Antibody variants against a HicB family antitoxin

The target is a bacterial type II toxin-antitoxin system HicB family antitoxin.

Target sequence: MSMSLKENIQAIIHRGEQQGYVAECLDINVVTQGETLDDVVYNLQEAVALHLEDENLTEFGLIDHPSILIKFELKFDSVPFLK

Starting antibody Fv, numbered sequentially along each chain: VH: QVQLQQSDAELVKPGASVKISCKASGYTLRFPEIHWVKQKPEQGLEWIGYIRVRSGTTKYNEKFKGKATLTADKSSSTAYMQLNSLTSEDSAVYFCKMMYKNYWGQGTTLTVSS VL: DIVMTQSQKFMSTSLGNRVSVTCKASQNVNKILAWFQQKPGQSPKTLIYSASARASGVPDRFTGSGSGTDFTLTINNVQSEDLAEYFCQQDYGPPHTFGGGTKLEIK

Predicted starting complex, target first:
């Protein structure tokens, strides 16, 4: 059985419980926070880069220079804005 | 191998200012976010703030606004912390650090003595 | 400010034992928590970040667990070189506050 290497690291960004945003990776043990979307994306990129620094990416199942695929989770408010 | 090298210990008089440096080496293609931490003798650790070296973006603990000023020189991958209007309460060891993995500077001891 | 509480200021154990250092946050910090080791006269060293990720070069006998408000650093098979003070820090939001520390003594 052979396994293909992943081309991206998946992450989910959602609103923080109080304010701001939280980014959590699905494929590696990385979580970070930012006050704005720009901040959390910047922090996520730095955190992933530092987490993987000096690591053998093949052992994580990753190609060299993987991309980060980000899903944004937006909580639906039960109060419809059009009604 | 990433290393954070801080400037040497300082002995200064009350009312003076000091500028502590933190140079990142082995990290030439990164844009580090450098955090600063204060540790007084026999006391805990206090977060002062951070600077993103490339952009110059800063964030401060409100307790240290006016006391500390964070700057950076991205061409040398060096962060600086200036402490103003020094009093004996500012005597401490000051560390720079990065989040993620073990990236701490060796510490800079500041002694404020009349 | 988010208050980080380490209720045990001192702990004593024997070589080979398992010890747990706890840290409680005054509000939810998700998993954005780090653990540090500081030996006398030295700078701190990061052991754990993101609640459970070991920093490079940290032995497998150090493990981190928890999320939200309650976090634990577990040291299995305690060694003589584990004589140190252990701190937690939340990085969920500024100010990025630290716990008061737990000093581990090894008999």
């Amino acid at each position: 059985m052979s396994m293909s290497l992943k081309e991206n690291i998946q992450a989910i960004i959602h609103r923080g419980e109080q304010q701001g945003y939280v980014a959590e990776c699905l494929d590696i043990n990385v979580v970070t926070q930012g006050e704005t979307l720009d901040d959390v994306v910047y922090n996520l990129q730095e955190a992933v880069a530092l987490h993987l620094e000096d690591e053998n990416l093949t052992e994580f199942g990753l190609i060299d220079h993987p991309s980060i695929l980000i899903k944004f989770e937006l909580k639906f408010d039960s109060v419809p804005f059009l009604k | 191998q990433v290393q954070l090298q801080q400037s040497d210990a300082e002995l200064v008089k009350p009312g003076a200012s000091v500028k502590i440096s933190c140079k990142a080496s082995g990290y030439t293609l990164r844009f580090p976010e450098i955090h600063w931490v204060k540790q007084k003798p026999e006391q805990g650790l206090e977060w002062i703030g951070y600077i993103r070296v490339r952009s110059g973006t800063t964030k401060y603990n409100e307790k240290f606004k006016g006391k500390a000023t964070l700057t950076a020189d991205k061409s040398s991958s060096t962060a600086y912390m200036q402490l103003n209007s020094l009093t004996s309460e500012d005597s401490a060891v000051y560390f720079c650090k990065m989040m993620y993995k073990n990236y701490w500077g060796q510490g800079t001891t500041l002694t404020v003595s009349s | 400010d988010i208050v980080m509480t380490q209720s045990q200021k001192f702990m004593s154990t024997s070589l080979g034992n398992r010890v747990s250092v706890t840290c409680k946050a005054s509000q939810n910090v998700n998993k954005i928590l780090a653990w540090f080791q500081q030996k006398p006269g030295q700078s701190p060293k990061t052991l754990i970040y993101s609640a459970s990720a070991r920093a490079s070069g940290v032995p497998d006998r150090f493990t981190g667990s928890g999320s939200g408000t309650d976090f634990t650093l577990t040291i299995n098979n305690v060694q003589s070189e584990d004589l140190a003070e252990y701190f937690c820090q939340q990085d969920y939001g500024p100010p990025h506050t630290f716990g008061g520390g737990t000093k581990l003594e090894i008999k």

All structures and binding effects described here are predicted by computation, not measured in a laboratory.

Problem: How does the starting design respond to light Ser50Lys with light Gly93Pro?

Solution: The variant is predicted to bind far more weakly, so the starting design remains the running best. Light Ser50 hydrogen bonds to the backbone of target Val31, while light Gly93 only grazes target Gln33. The variant cannot be placed reliably on the target. Lysine may be too long for the serine's place, or proline may distort its loop.

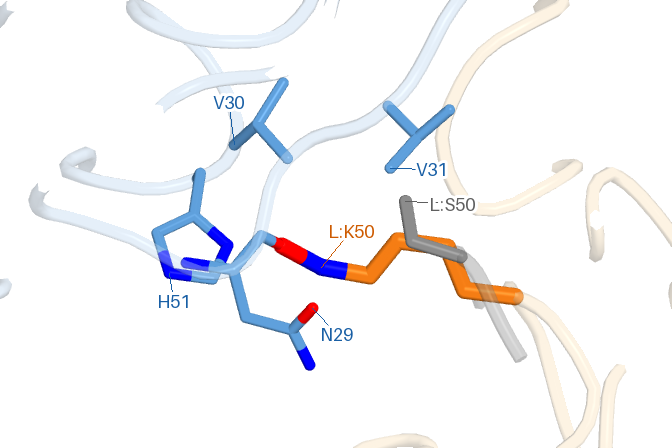
Light Ser50Lys near target Asn29, Val30, Val31 and His51, with the old side chain gray, the new one orange and target residues blue. In every panel, a dashed line is a polar contact in that particular model; the description keeps to bonds found in a majority of the models.

Problem: What follows from heavy Phe31Leu with heavy Tyr100Pro?

Solution: This pair is predicted to be severely damaging and is dropped. Heavy Phe31 bonds through its backbone to target Tyr42, and heavy Tyr100 hydrogen bonds to target Thr32 while resting against Ala47 and Leu50. No dependable complex emerges. Leucine could keep a backbone bond, whereas proline lacks tyrosine's reach and hydroxyl, making it the likelier cause.

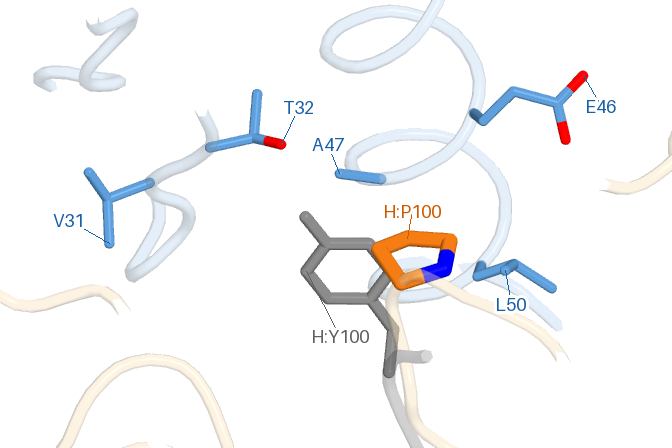
Heavy Tyr100Pro beside target Thr32, Ala47 and Leu50.

Problem: How does heavy Tyr100Leu fare alongside light Asn28Pro?

Solution: The variant is predicted to bind more weakly and is set aside. Its binding geometry is uncertain. Leucine is hydrophobic but cannot reproduce the tyrosine's hydrogen bond to target Thr32, and proline lacks the amide of light Asn28, which bonds to target Glu17. Either loss could matter.

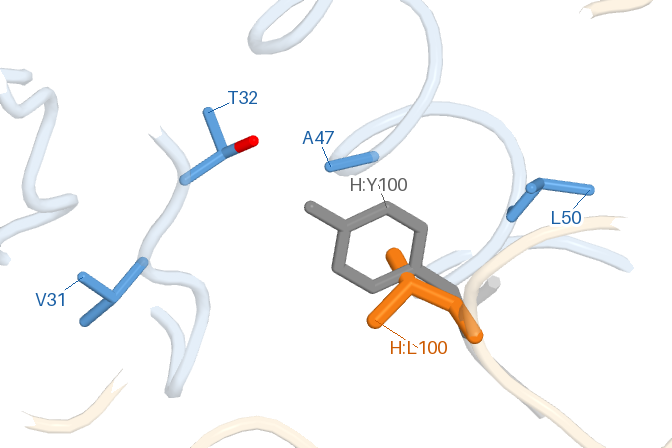
Heavy Tyr100Leu with target Val31, Thr32, Ala47 and Leu50.

Problem: What is the effect of heavy Glu33Gln with light Asn30Tyr?

Solution: Predicted to bind far more tightly, this variant becomes the running best. Heavy Glu33 holds a negative charge near target Glu46; glutamine removes it, keeps the backbone hydrogen bond to Glu46 and leans on target Tyr42. Light Asn30 scarcely reaches the target, whereas tyrosine covers target His14, Gly16 and Val22 and bonds to the Glu17 backbone. Relieved repulsion and added packing may both contribute.

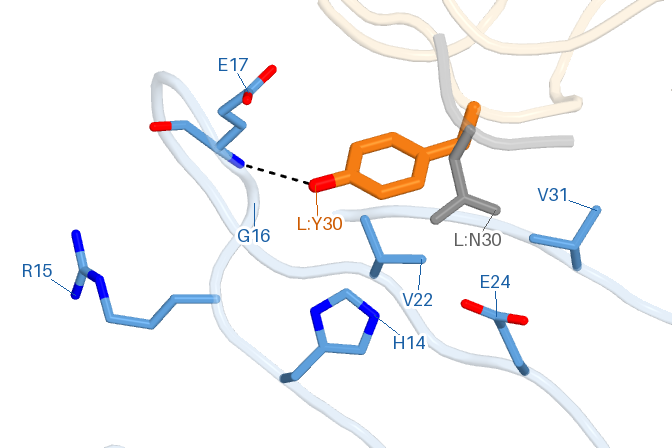
Light Asn30Tyr among target His14, Gly16, Glu17 and Val22.

Problem: What does heavy Gln33Asn do on its own?

Solution: The change is predicted to be tolerated, with no clear gain, and is not kept. The shorter amide adds hydrogen bonds to target Asn43 and Glu46. Elsewhere, heavy Thr28 replaces heavy Tyr103 in bonding to target Glu53, and light Tyr92 loses its packing against target Gln33, so gains and losses may cancel.

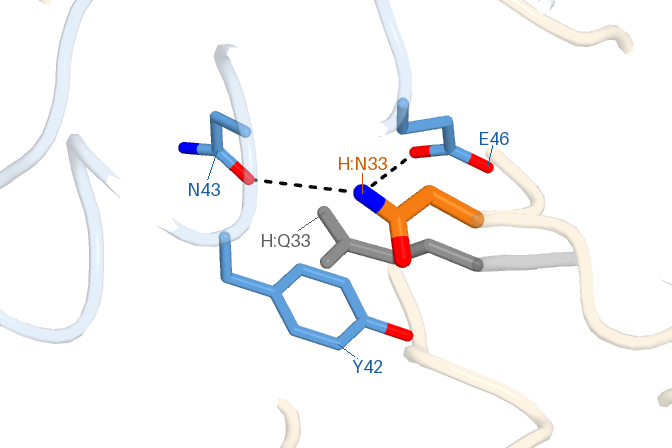
Heavy Gln33Asn next to target Tyr42, Asn43 and Glu46.

Problem: How do heavy Tyr27His and heavy Lys59His affect the running best?

Solution: Predicted binding is about the same, and neither is carried forward. Heavy position 27 gives up its contact with target Leu50, and heavy position 59 loses its salt bridge to target Glu35. Heavy Leu29 shifts onto target Leu50 and heavy Thr28 bonds to target Glu53, which may compensate.

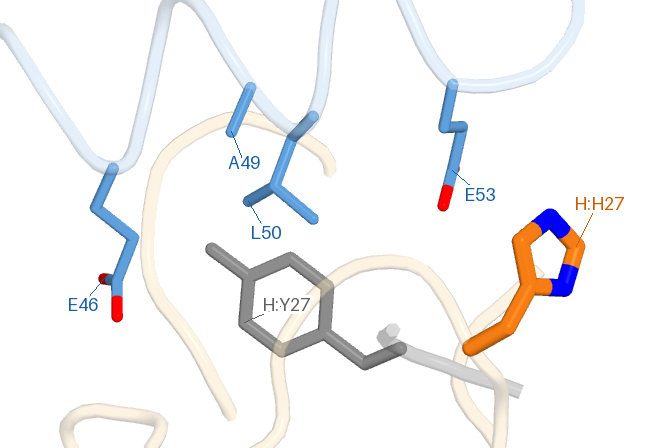
Heavy Tyr27His near target Ala49, Leu50 and Glu53.

Problem: What happens with heavy Tyr100Ser and light Ile32Ser?

Solution: The pair is predicted to be highly damaging and is discarded. In the running best, heavy Tyr100 lies against target Val30, Ala47, Leu50 and His51, while light Ile32 covers the target strand from Val31 to Gln33. The variant has no trustworthy placement, but two small polar serines would probably leave this largely hydrophobic surface poorly covered.

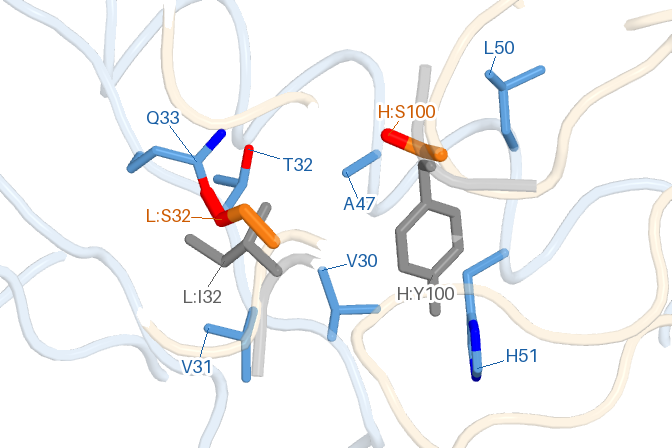
Heavy Tyr100Ser and light Ile32Ser with target Val30 to Gln33, Ala47, Leu50 and His51.

Problem: What comes of heavy Lys59Arg?

Solution: Arginine is predicted to be tolerated, with little difference, so lysine stays. Both form a salt bridge to target Glu35, and arginine also lies against it. Since the histidine variant loses that bridge without evident cost, this position seems permissive.

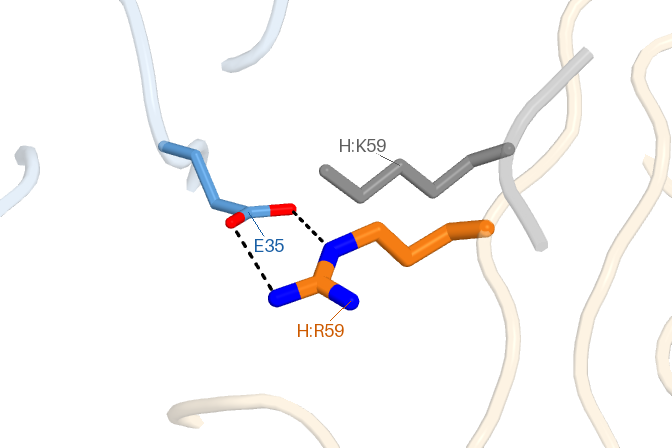
Heavy Lys59Arg beside target Glu35.

Problem: How does the design respond to heavy Met98Gly?

Solution: It is predicted to bind about as tightly, and the running best stands. Methionine touches target Leu50, while glycine makes no lasting contact. Other heavy residues also cover Leu50, which may make the methionine dispensable.

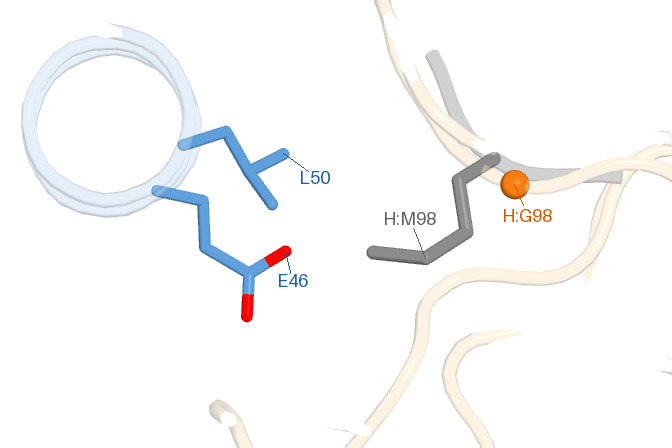
Heavy Met98Gly near target Glu46 and Leu50.

Problem: What results from combining heavy Tyr27Arg with heavy Gln33Asn?

Solution: The combination is predicted to be advantageous, and both changes enter the running best. Heavy position 27 trades contact with target Leu50 for a salt bridge to target Asp54. Heavy Asn33 adds a side-chain hydrogen bond to target Glu46. Because Gln33Asn alone makes little difference, the gain probably depends on arginine meeting this acidic loop, perhaps with the asparagine's help.

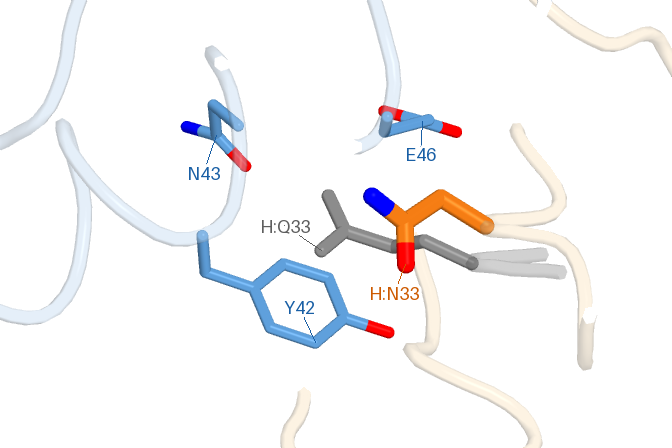
Heavy Gln33Asn with target Tyr42, Asn43 and Glu46.

Problem: How do light Ser52Asp and light Tyr92Lys fare together?

Solution: This variant is predicted to bind much more weakly and is not kept. Aspartate preserves the serine's hydrogen bond to target Asn29. Lysine, however, loses the tyrosine's packing against target Val22 and its bond to the target Gln19 backbone. The missing aromatic side chain is the more visible explanation, though the aspartate's charge could also count.

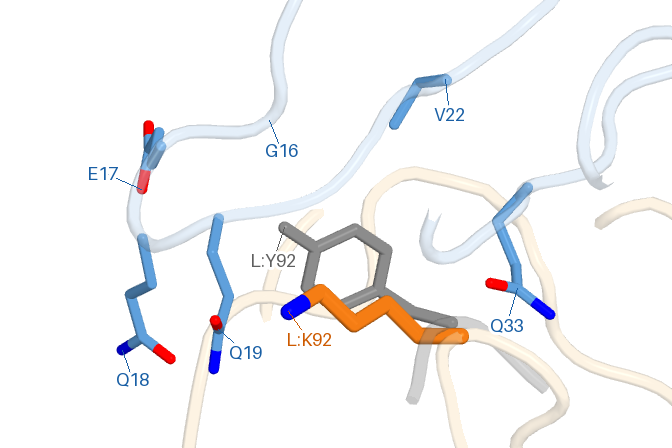
Light Tyr92Lys near target Gln19, Val22 and Gln33.

Problem: What is the effect of light Asp91Tyr?

Solution: The change is predicted to be advantageous and joins the running best. Aspartate only brushes target Gln33, whereas light Tyr91 hydrogen bonds to it through its own backbone. Light Ser50 also gains packing against target Val31, though heavy Lys101 leaves target His51. The benefit may be indirect, through better loop positioning or less negative charge facing an acidic target.

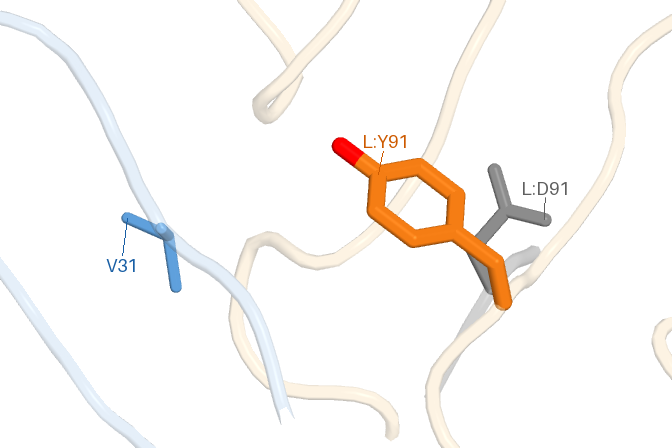
Light Asp91Tyr beside target Val31.

Problem: What follows from heavy Arg52Ser with light Ile32Gln?

Solution: These changes are predicted to be very damaging, and both are dropped. Heavy Arg52 forms a salt bridge with target Asp39 and rests on Tyr42; light Ile32 fits against target Val22 and Val31 to Gln33. The new complex cannot be modelled with confidence. Serine cannot supply the charge, and glutamine is probably too polar for the valines.

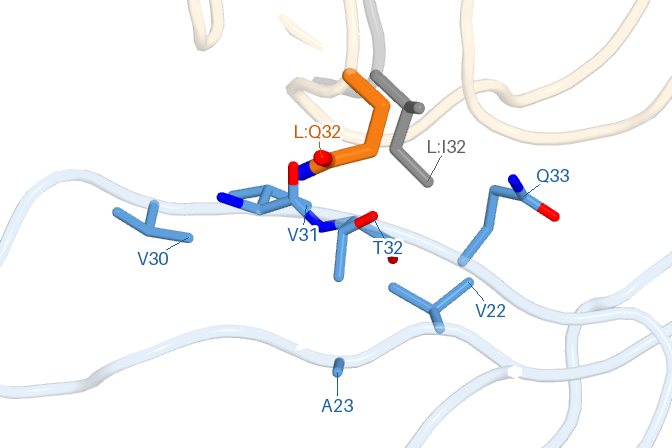
Light Ile32Gln, overlaid on the earlier design's pose, with target Val22, Val31, Thr32 and Gln33.

Problem: What happens with heavy Leu29Tyr and heavy Pro32Leu?

Solution: The variant is predicted to bind more tightly and becomes the running best. Tyrosine keeps the leucine's contact with target Leu50 and extends to hydrogen bond with target Glu53. Heavy Pro32 hardly meets the target, whereas leucine makes a backbone hydrogen bond to target Tyr42, plausibly using the amide hydrogen that proline lacks. The two contributions cannot be separated.

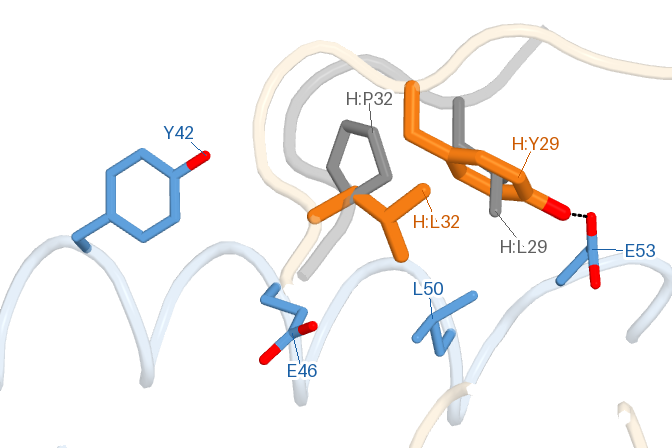
Heavy Leu29Tyr and Pro32Leu along target Tyr42, Glu46, Leu50 and Glu53.

Problem: How does heavy Leu32Ile fare with light Ile32Ala?

Solution: The variant is predicted to bind far more weakly, leaving the running best unchanged. Heavy Ile32 retains the backbone bond to target Tyr42 and adds packing against Glu46 and Leu50. Light Ala32 loses nearly all the isoleucine's contact with target Val22 and Val31 to Gln33. That gap is the likelier cause, although heavy Arg27 also loses a salt bridge to target Glu53.

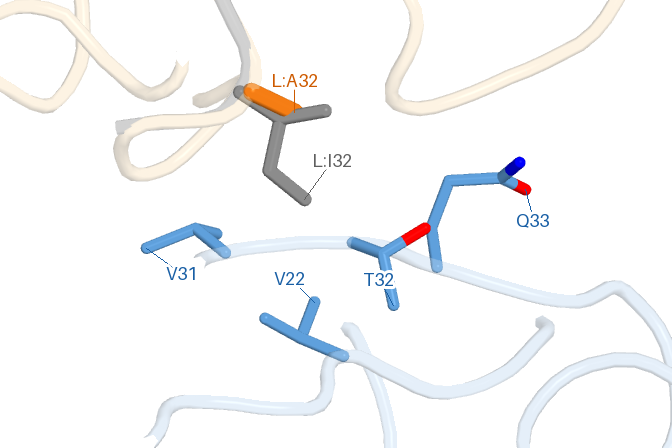
Light Ile32Ala facing target Val22, Val31, Thr32 and Gln33.

The overall best design carries heavy Tyr27Arg, Leu29Tyr, Pro32Leu and Glu33Asn (by way of glutamine), with light Asn30Tyr and Asp91Tyr. It is predicted to bind far more tightly than the start, through a confidently modelled interface.

Final sequence: VH: QVQLQQSDAELVKPGASVKISCKASGRTYRFLNIHWVKQKPEQGLEWIGYIRVRSGTTKYNEKFKGKATLTADKSSSTAYMQLNSLTSEDSAVYFCKMMYKNYWGQGTTLTVSS VL: DIVMTQSQKFMSTSLGNRVSVTCKASQNVYKILAWFQQKPGQSPKTLIYSASARASGVPDRFTGSGSGTDFTLTINNVQSEDLAEYFCQQYYGPPHTFGGGTKLEIK

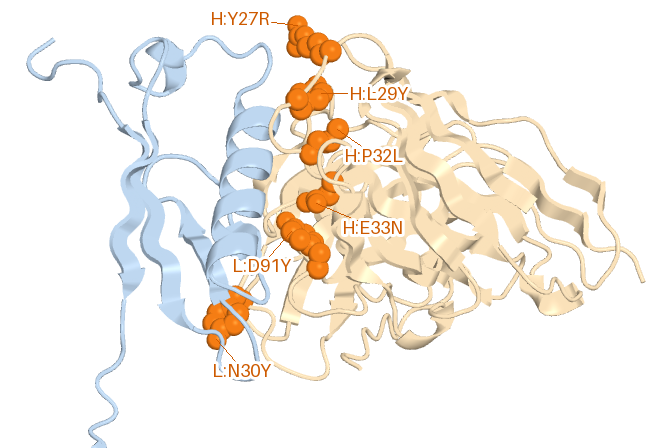
The whole final complex, with the target pale blue, the binder pale orange and side chains that differ from the start as orange spheres.

Against this target, the predictions favor a core of substantial hydrophobic side chains: isoleucine at light 32 on the target strand around Val31, and tyrosine at heavy 100 against target Ala47 and Leu50. Tyrosines at light 30 and 92 cover the area around target Val22 and bond to the neighboring loop's backbone, while tyrosine is preferred to aspartate at light 91.

Along the target's acidic helix and the loop after it, they favor a neutral amide at heavy 33, arginines at heavy 27 and 52, tyrosine at heavy 29, and a residue at heavy 32 whose backbone can hydrogen bond. Heavy 59 and 98 appear more forgiving.

The predictions argue against negative charge beside target Glu46, small or polar replacements for light Ile32, and losing the rings at heavy 100 or light 92. New prolines in contact loops and lysine at light 50 are also suspect. Most of these preferences come from paired changes, so each position's share remains an inference.